Side-chain swaps in a minibinder against a DjlA domain protein

Our starting design is a helical minibinder of 79 residues: MTLDQAFNTILFKQLRRALRLLQAELGELEKIKDEYLSDAESIVEKADASEDKKEKLFNFFKFAAQRIFDSVKELKENQ

Its target is a co-chaperone DjlA N-terminal domain-containing protein from Eubacteriales: MFLNQLESGNKELFLKVCVLASLSNGVLAEQEKEMIQAYCREMDIAEHMPDCDNSIEEIVEKLAKSTTNTEKNIILLEILGMLKVDGSYDNYEKKFMENLAKGLQVKEGMLNKINILLDKYTAVYKEMYDTICE

Here is the predicted structure of the unmutated complex.
């Protein structure tokens, strides 16, 4: 996974973005906390919650300069997926993701394309589960 | 958590594990699958649902994980 290939500084910046995305609607859900710990395990770093003392603009600027276009797209996928696990992807989280994609300078329409693909992925698996396990 | 929240969490972890399998060396595939199934079992245990529903949910993802693992293993062996 590209996350485990990030330089150590970028791994911490990624976790900070995850926390800030989660706080965009007020409070970290338990599902979001678990996903952050799973990210630590996947990146081969000790499980922890990062400090939230940097501005989102500073974090995103550093990530934009130090990551490839593929890494930027994976970052969008990972954070969007995290925000959608509780079934609530509200207007605050949508605005946060729009600003993140803009700050990372990803291709126009990429965030929307990733969102549609995640919805299709989820819908296919829900239908499979309902068909087989009913 | 609800059963739907558990489902969504495990499903997103499956996507991330599938991407990790594609990048991993052939010898690491079994470990990655086993880590995913351990995570999935822990998440199912936390769901607020009957044991029957929990068992069905876990078995569904166990089956799906084996299929993904076999597909990626075959892909890497043919490269």
């Amino acid at each position: 996974m590209f996350l485990n290939q990030l330089e150590s500084g970028n791994k911490e910046l990624f976790l900070k973005v995850c926390v800030l995305a989660s706080l965009s609607n007020g409070v970290l859900a338990e599902q979001e906390k678990e996903m952050i710990q799973a990210y630590c395990r996947e990146m081969d770093i000790a499980e922890h919650m990062p400090d939230c003392d940097n501005s989102i603009e500073e974090i995103v600027e550093k990530l934009a300069k130090s990551t490839t276009n593929t890494e930027k797209n994976i970052i969008l996928l990972e954070i969007l997926g995290m925000l959608k696990v509780d079934g609530s992807y509200d207007n605050y989280e949508k605005k946060f993701m729009e600003n993140l994609a803009k700050g990372l300078q990803v291709k126009e329409g990429m965030l929307n394309k990733i969102n549609i693909l995640l919805d299709k992925y989820t819908a296919v698996y829900k239908e499979m589960y309902d068909t087989i396990c009913e | 958590m609800t059963l739907d929240q558990a489902f969504n969490t495990i499903l997103f972890k499956q996507l991330r594990r599938a991407l990790r399998l594609l990048q991993a060396e052939l010898g690491e595939l079994e470990k990655i699958k086993d880590e995913y199934l351990s995570d999935a079992e822990s998440i199912v245990e936390k769901a607020d649902a009957s044991e029957d529903k929990k068992e069905k949910l876990f078995n569904f993802f166990k089956f799906a994980a084996q299929r993904i693992f076999d597909s990626v293993k075959e892909l890497k062996e043919n490269q």

The binder's first helix supplies most of the interface. It sets Phe7, Leu11 and Leu15 along the target helix bearing Tyr121, Tyr125 and Tyr129, while its Arg16 pairs with target Glu42 and Glu78. The third helix adds Phe60 beside the tyrosines, and the second makes a salt bridge to target Arg41. All structures here are computer models, and all effects on binding are predicted from them, not measured.

Problem: Is the N8R, Q14L, A64M variant expected to keep, gain or lose binding?

Solution: It is likely to gain a great deal. Binder Met64 reaches target Tyr125 and Met128, where alanine only grazed the tyrosine. Leu14 gives up hydrogen bonds but stays against target Tyr125, and Arg8 extends to target Gly87. Added nonpolar burial may explain the gain, though no swap is isolated. This becomes the parent sequence, on which further swaps are made.

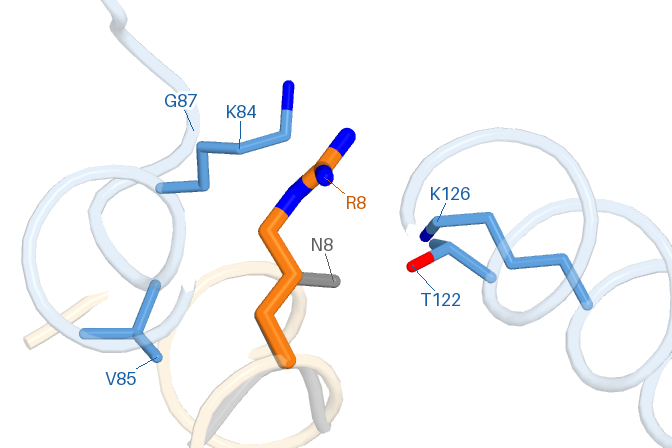
N8R near target Val85, Gly87 and Lys126, with the old side chain gray, the new one orange and target residues blue. Here and below, any dashes link polar atoms that lie close in one sampled model; a bond that most other predictions lack is treated as absent in the text.

Problem: Is the L11E, L19Y, Q23Y variant a weaker or stronger partner?

Solution: Much weaker, by prediction. Binder Glu11 hydrogen-bonds to target Thr122, but the backbone bond to Tyr121 goes, and burying a charge between tyrosines is probably costly. Binder Tyr19 also loses leucine's contact with target Met1.

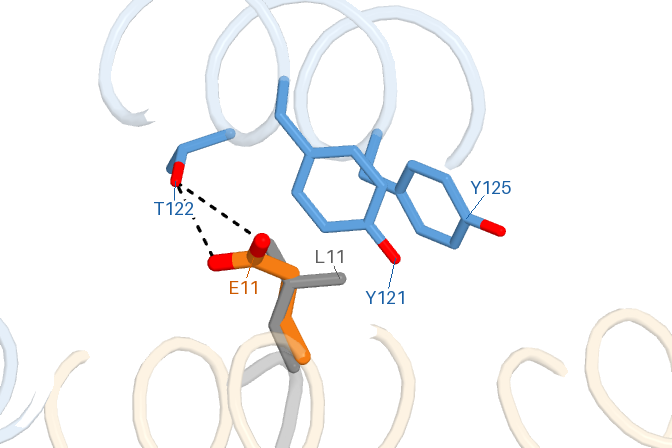
L11E among target Tyr121, Thr122 and Tyr125.

Problem: Would you expect Q5R, Q23L and K53R to loosen the binder's hold?

Solution: Yes, the modelled hold loosens. Binder Arg5 gains a salt bridge to target Asp86 but forfeits glutamine's hydrogen bonds to Gln31 and the Asp86 backbone, perhaps a poor trade. The other two positions keep their contacts.

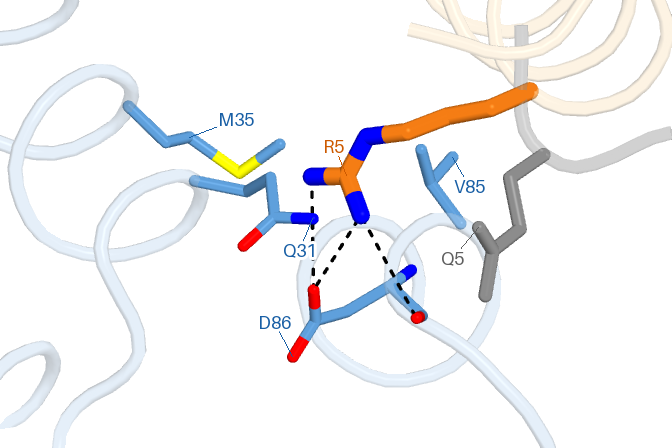
Q5R beside target Gln31 and Asp86.

Problem: Evaluate F7L, R17L, L19R and K56Y: better binder, worse or equivalent?

Solution: Worse, as computed. Binder Leu7 misses target Tyr125, which the larger phenylalanine reaches. Arg19 forms salt bridges to target Glu42 and Glu78, apparently without making up the difference.

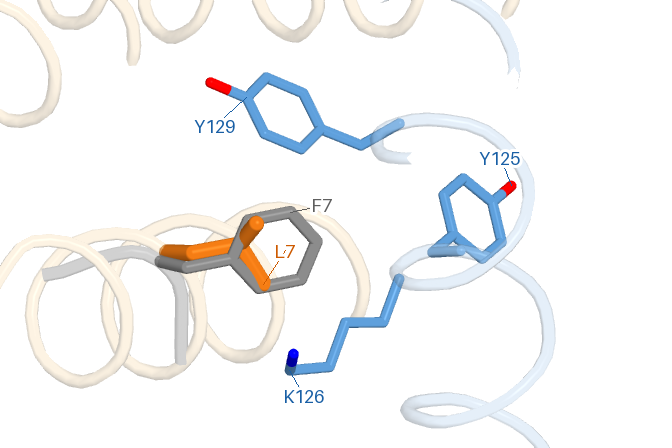
F7L with target Tyr125, Lys126 and Tyr129.

Problem: Would T9G, L19R, F60Y and M64N strengthen the grip?

Solution: No, the predicted grip is far weaker, and the binder cannot be placed reliably. In the parent sequence, Phe60 and Met64 cover target Tyr125 and Met128, so added polarity may suit them poorly. Glycine may also destabilize the first helix.

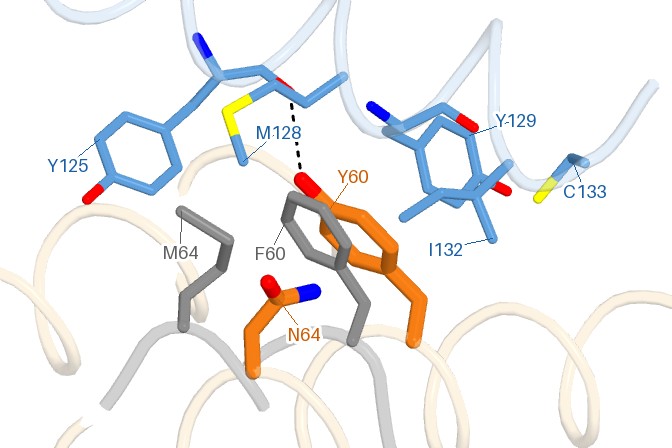
F60Y and M64N near target Tyr125, Met128 and Tyr129.

Problem: If we make Q5M, L11F and D39T, do we lose affinity?

Solution: Yes, predicted affinity falls sharply, leaving no trustworthy complex to inspect. Phenylalanine may crowd binder Leu11's site against target Tyr121, Thr122 and Tyr125, and methionine cannot reproduce binder Gln5's hydrogen bonds.

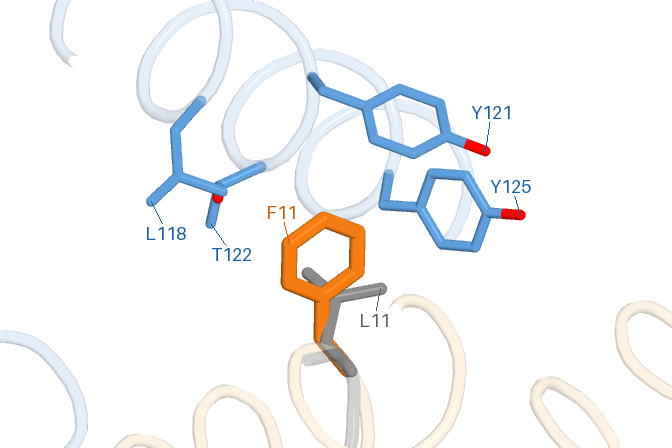
L11F among target Leu118, Tyr121, Thr122 and Tyr125.

Problem: Should the Q5M, R8K, L11F, L57Y variant keep, gain or lose binding?

Solution: It is expected to lose heavily, and its placement is again uncertain. Q5M and L11F recur, which casts suspicion on them without separating them. The other swaps could disturb contacts with target Val85, Gly87 and Tyr129.

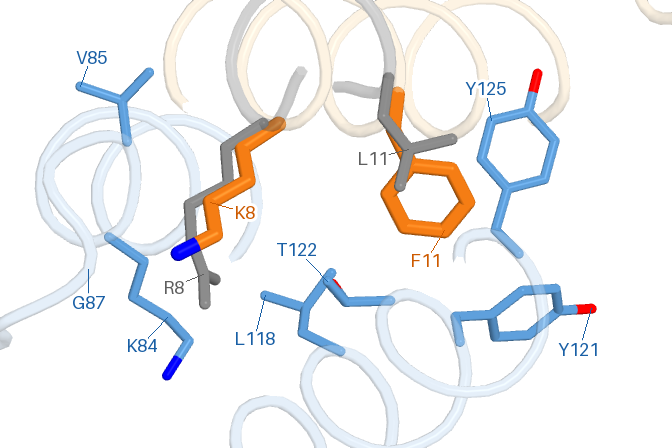
L11F and R8K near target Val85, Gly87, Tyr121 and Tyr125.

Problem: Do L11V, Q23A and D70N make a weaker or stronger partner?

Solution: Weaker, it appears from the model. Binder Val11 keeps target Tyr121 and Tyr125 but loses Thr122, Ala23 still meets target Phe2, and position 70 remains outside the interface. Binder Asp4's salt bridge to target Lys126 and Gln5's bond to target Asp86 also disappear, so blame is hard to assign.

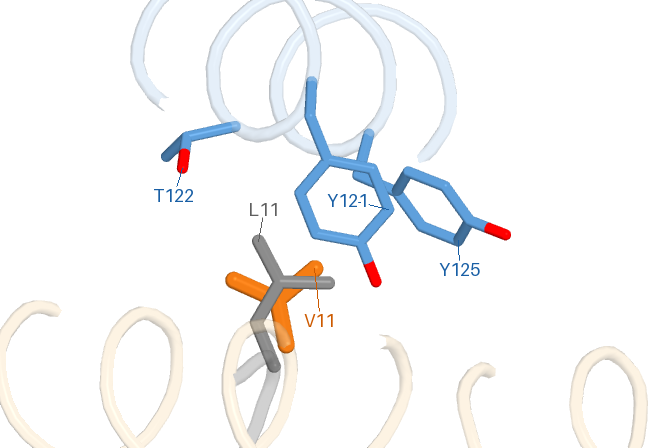
L11V beside target Tyr121, Thr122 and Tyr125.

Problem: Would you expect D4S, R8A, F12Q and L15Q to loosen the hold?

Solution: Yes, greatly in the prediction, with no dependable bound arrangement. In the parent sequence, Phe12 lies against target Met35, Glu78, Gly81 and Val85, and Leu15 against target Tyr121. Glutamines probably spoil this nonpolar center, while serine removes the charge facing target Lys126.

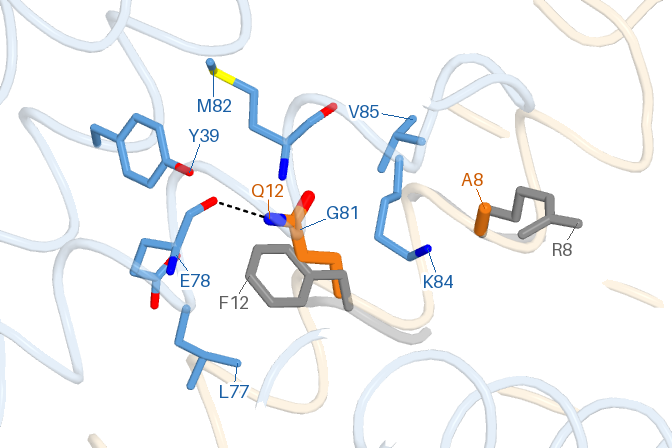
F12Q and R8A near target Glu78, Gly81 and Val85.

Problem: Evaluate R8L, L21M and M64K: better, worse or equivalent?

Solution: A worse binder is predicted. Its Leu8 exchanges target Gly87 for Thr122, and its Gln5 lets go of target Asp86. Lys64 still rests on target Tyr125 and Met128, but its charge may fit that surface poorly.

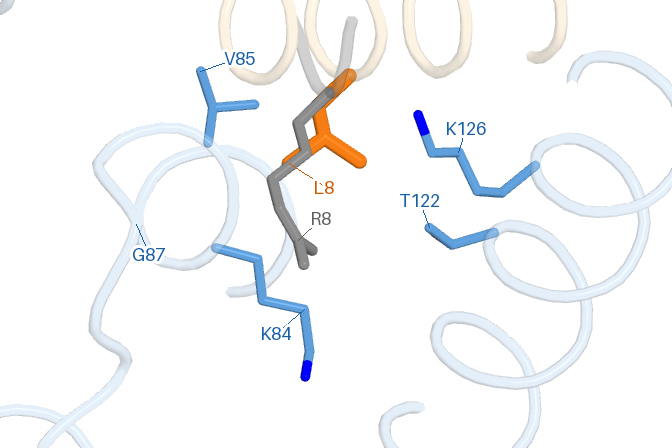
R8L with target Val85, Gly87 and Thr122.

Problem: Would R17M, L19M, F61M and S71A strengthen the grip?

Solution: Yes, computed binding strengthens. Binder Met19 meets target Leu77, whereas leucine met target Met1, so a flexible nonpolar chain may fit better here. The other three positions make no lasting target contact, though they could help indirectly. This variant becomes the parent sequence.

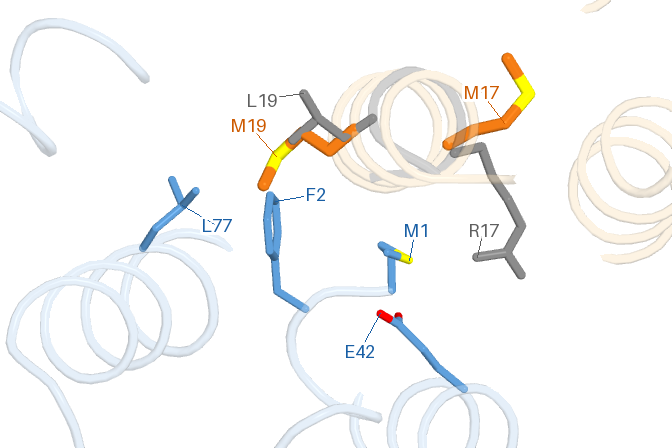
L19M and R17M with target Met1, Phe2, Glu42 and Leu77.

Problem: If we make Q23A, L57I and F60M, do we lose affinity?

Solution: Yes, predicted affinity drops steeply. Binder Met60 lacks phenylalanine's contact with target Cys133, and Met64 slips off target Met128, suggesting that the ring organizes this patch. Binder Ala23 only brushes target Met1, and Ile57's closer fit to target Tyr129 does not compensate.

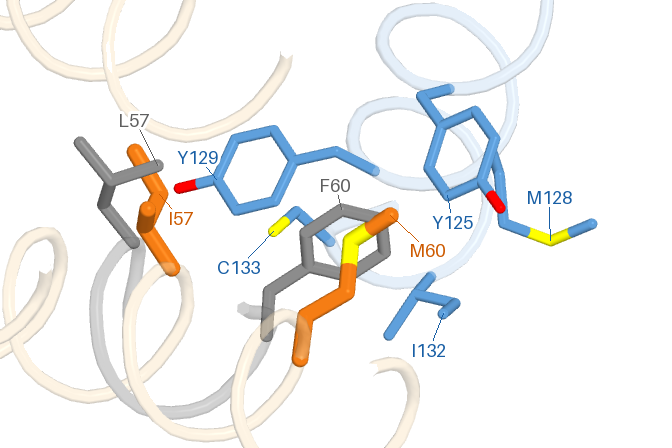
F60M and L57I near target Met128, Tyr129 and Cys133.

Problem: Is the L14W, R20K, M64W variant expected to keep, gain or lose binding?

Solution: It is expected to lose a great deal. Binder Trp14 only skims target Tyr125, where leucine sat firmly. Trp64 retains its partners, but two bulky rings may crowd this area. Binder Lys20 also abandons arginine's contacts with target Met1 and Glu42.

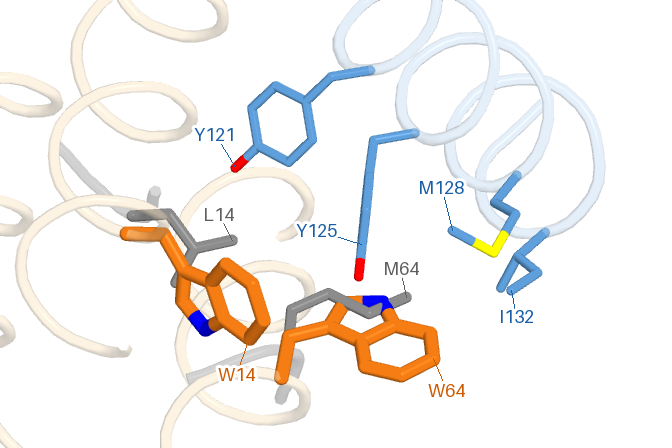
M64W and L14W around target Tyr121, Tyr125 and Met128.

Problem: Is the M1N, T9Y, L11Q variant a weaker or stronger partner?

Solution: Far weaker by prediction, with no credible placement. Gln11 would put a polar group among the target's tyrosines, and Tyr9 may be too large where threonine lightly meets target Gln31, Met35 and Val85.

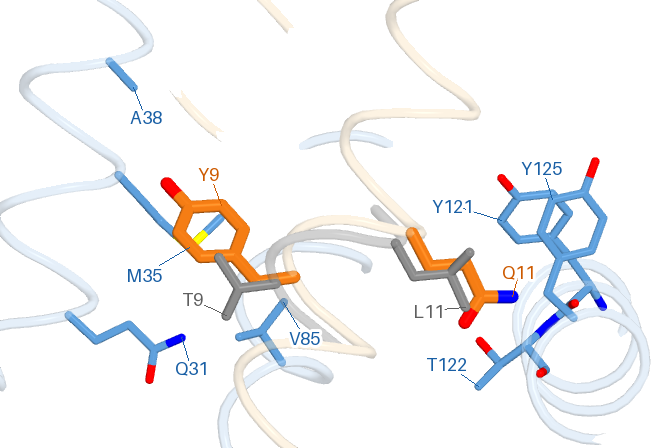
L11Q and T9Y near target Met35, Val85, Tyr121 and Tyr125.

Problem: Would T9L, I43K, K56M and I68P loosen the hold?

Solution: Yes, the modelled hold loosens. The first three swaps make closer contacts, yet binder Gln5 loses its bond to target Asp86, and Asp39 its bridge to target Arg41. Pro68 may distort the binder's third helix, since proline cannot donate a backbone hydrogen bond.

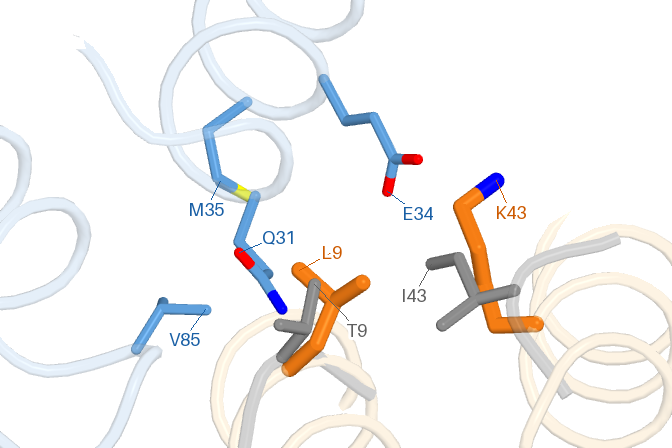
T9L and I43K beside target Glu34, Met35 and Val85.

Problem: Evaluate R8A, L11I and R16Q: better, worse or equivalent?

Solution: Much worse, as computed. Binder Gln16 hydrogen-bonds to target Glu78, but arginine's salt bridges to Glu42 and Glu78 are gone, plausibly a major cost. Binder Ala8 also scarcely reaches target Val85, and Ile11 misses target Thr122.

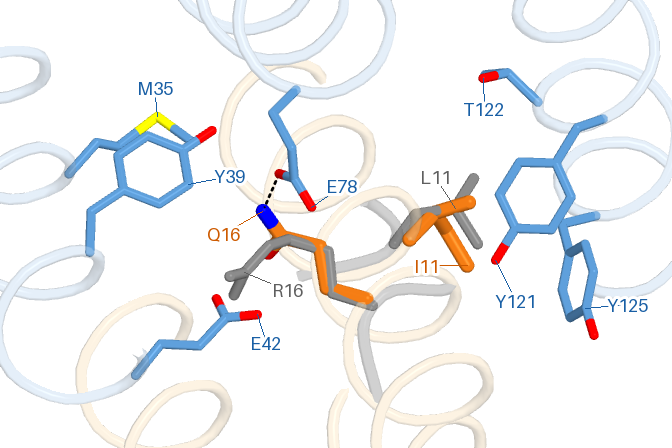
R16Q and L11I with target Glu42, Glu78, Tyr121 and Tyr125.

Problem: Would F12T, L14I and Q23F strengthen the grip?

Solution: No, the predicted grip weakens severely, and the bound geometry is unresolved. Threonine probably cannot fill binder Phe12's space between target Met35, Gly81, Val85 and Leu118. Both threonine and isoleucine branch near the backbone, which may also strain the helix.

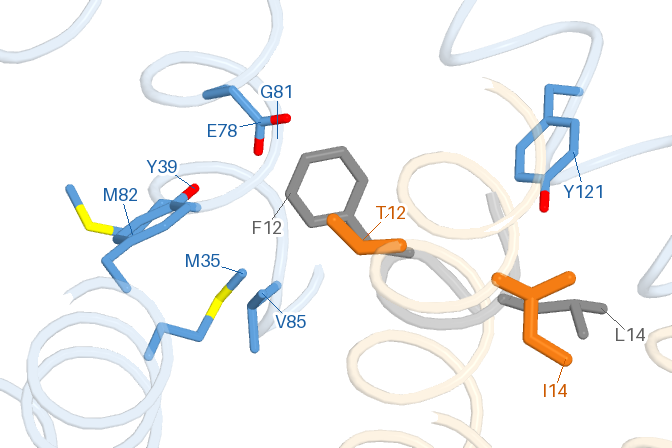
F12T and L14I near target Met35, Gly81, Val85 and Tyr121.

Problem: If we make L11V, S42R and F63M, do we lose affinity?

Solution: No, predicted affinity rises. Binder Arg42 makes a salt bridge to target Glu34 where serine had no stable partner, despite the like charge of target Arg41 nearby. Val11 keeps target Tyr121 and Tyr125 while losing Thr122, and binder Met63 stays off the interface. L11V also appeared in a losing variant, so the bridge is a plausible but unproven cause. All three swaps are kept.

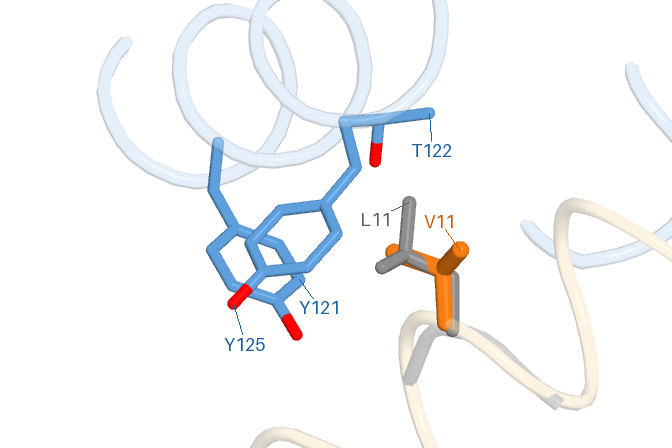
L11V against target Tyr121, Thr122 and Tyr125.

This last variant is the best overall, with a confidently modelled interface and far better predicted binding than the start. It carries N8R, L11V, Q14L, R17M, L19M, S42R, F61M, F63M, A64M and S71A: MTLDQAFRTIVFKLLRMAMRLLQAELGELEKIKDEYLSDAERIVEKADASEDKKEKLFNFMKMMAQRIFDAVKELKENQ

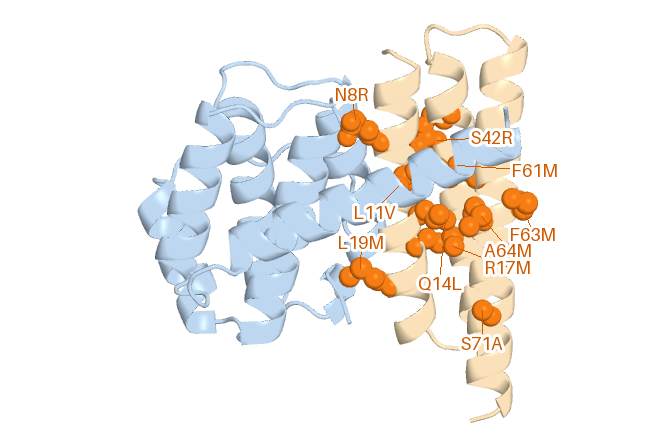
The final complex, with the target pale blue, the binder pale orange and side chains that differ from the start as orange spheres.

What does this target want? Because swaps come in groups, each preference is an inference. The predictions favor a nonpolar face against the target's tyrosine-bearing helix: binder Phe7 and Phe60, leucine or valine at 11, leucines at 14 and 15, and Met64. Alongside it, binder Phe12 covers target Gly81, and Met19 reaches target Leu77.

Around that face, they favor binder Arg16 for target Glu42 and Glu78, Arg42 for target Glu34, Gln5 for hydrogen bonds to target Gln31 and Asp86, and the long Arg8 for target Val85 and Gly87. They disfavor polar replacements at binder positions 11, 12, 15 and 64, bulky rings at 11 and 14, removing the phenylalanines at 7, 12 or 60, and putting glycine or proline inside a helix.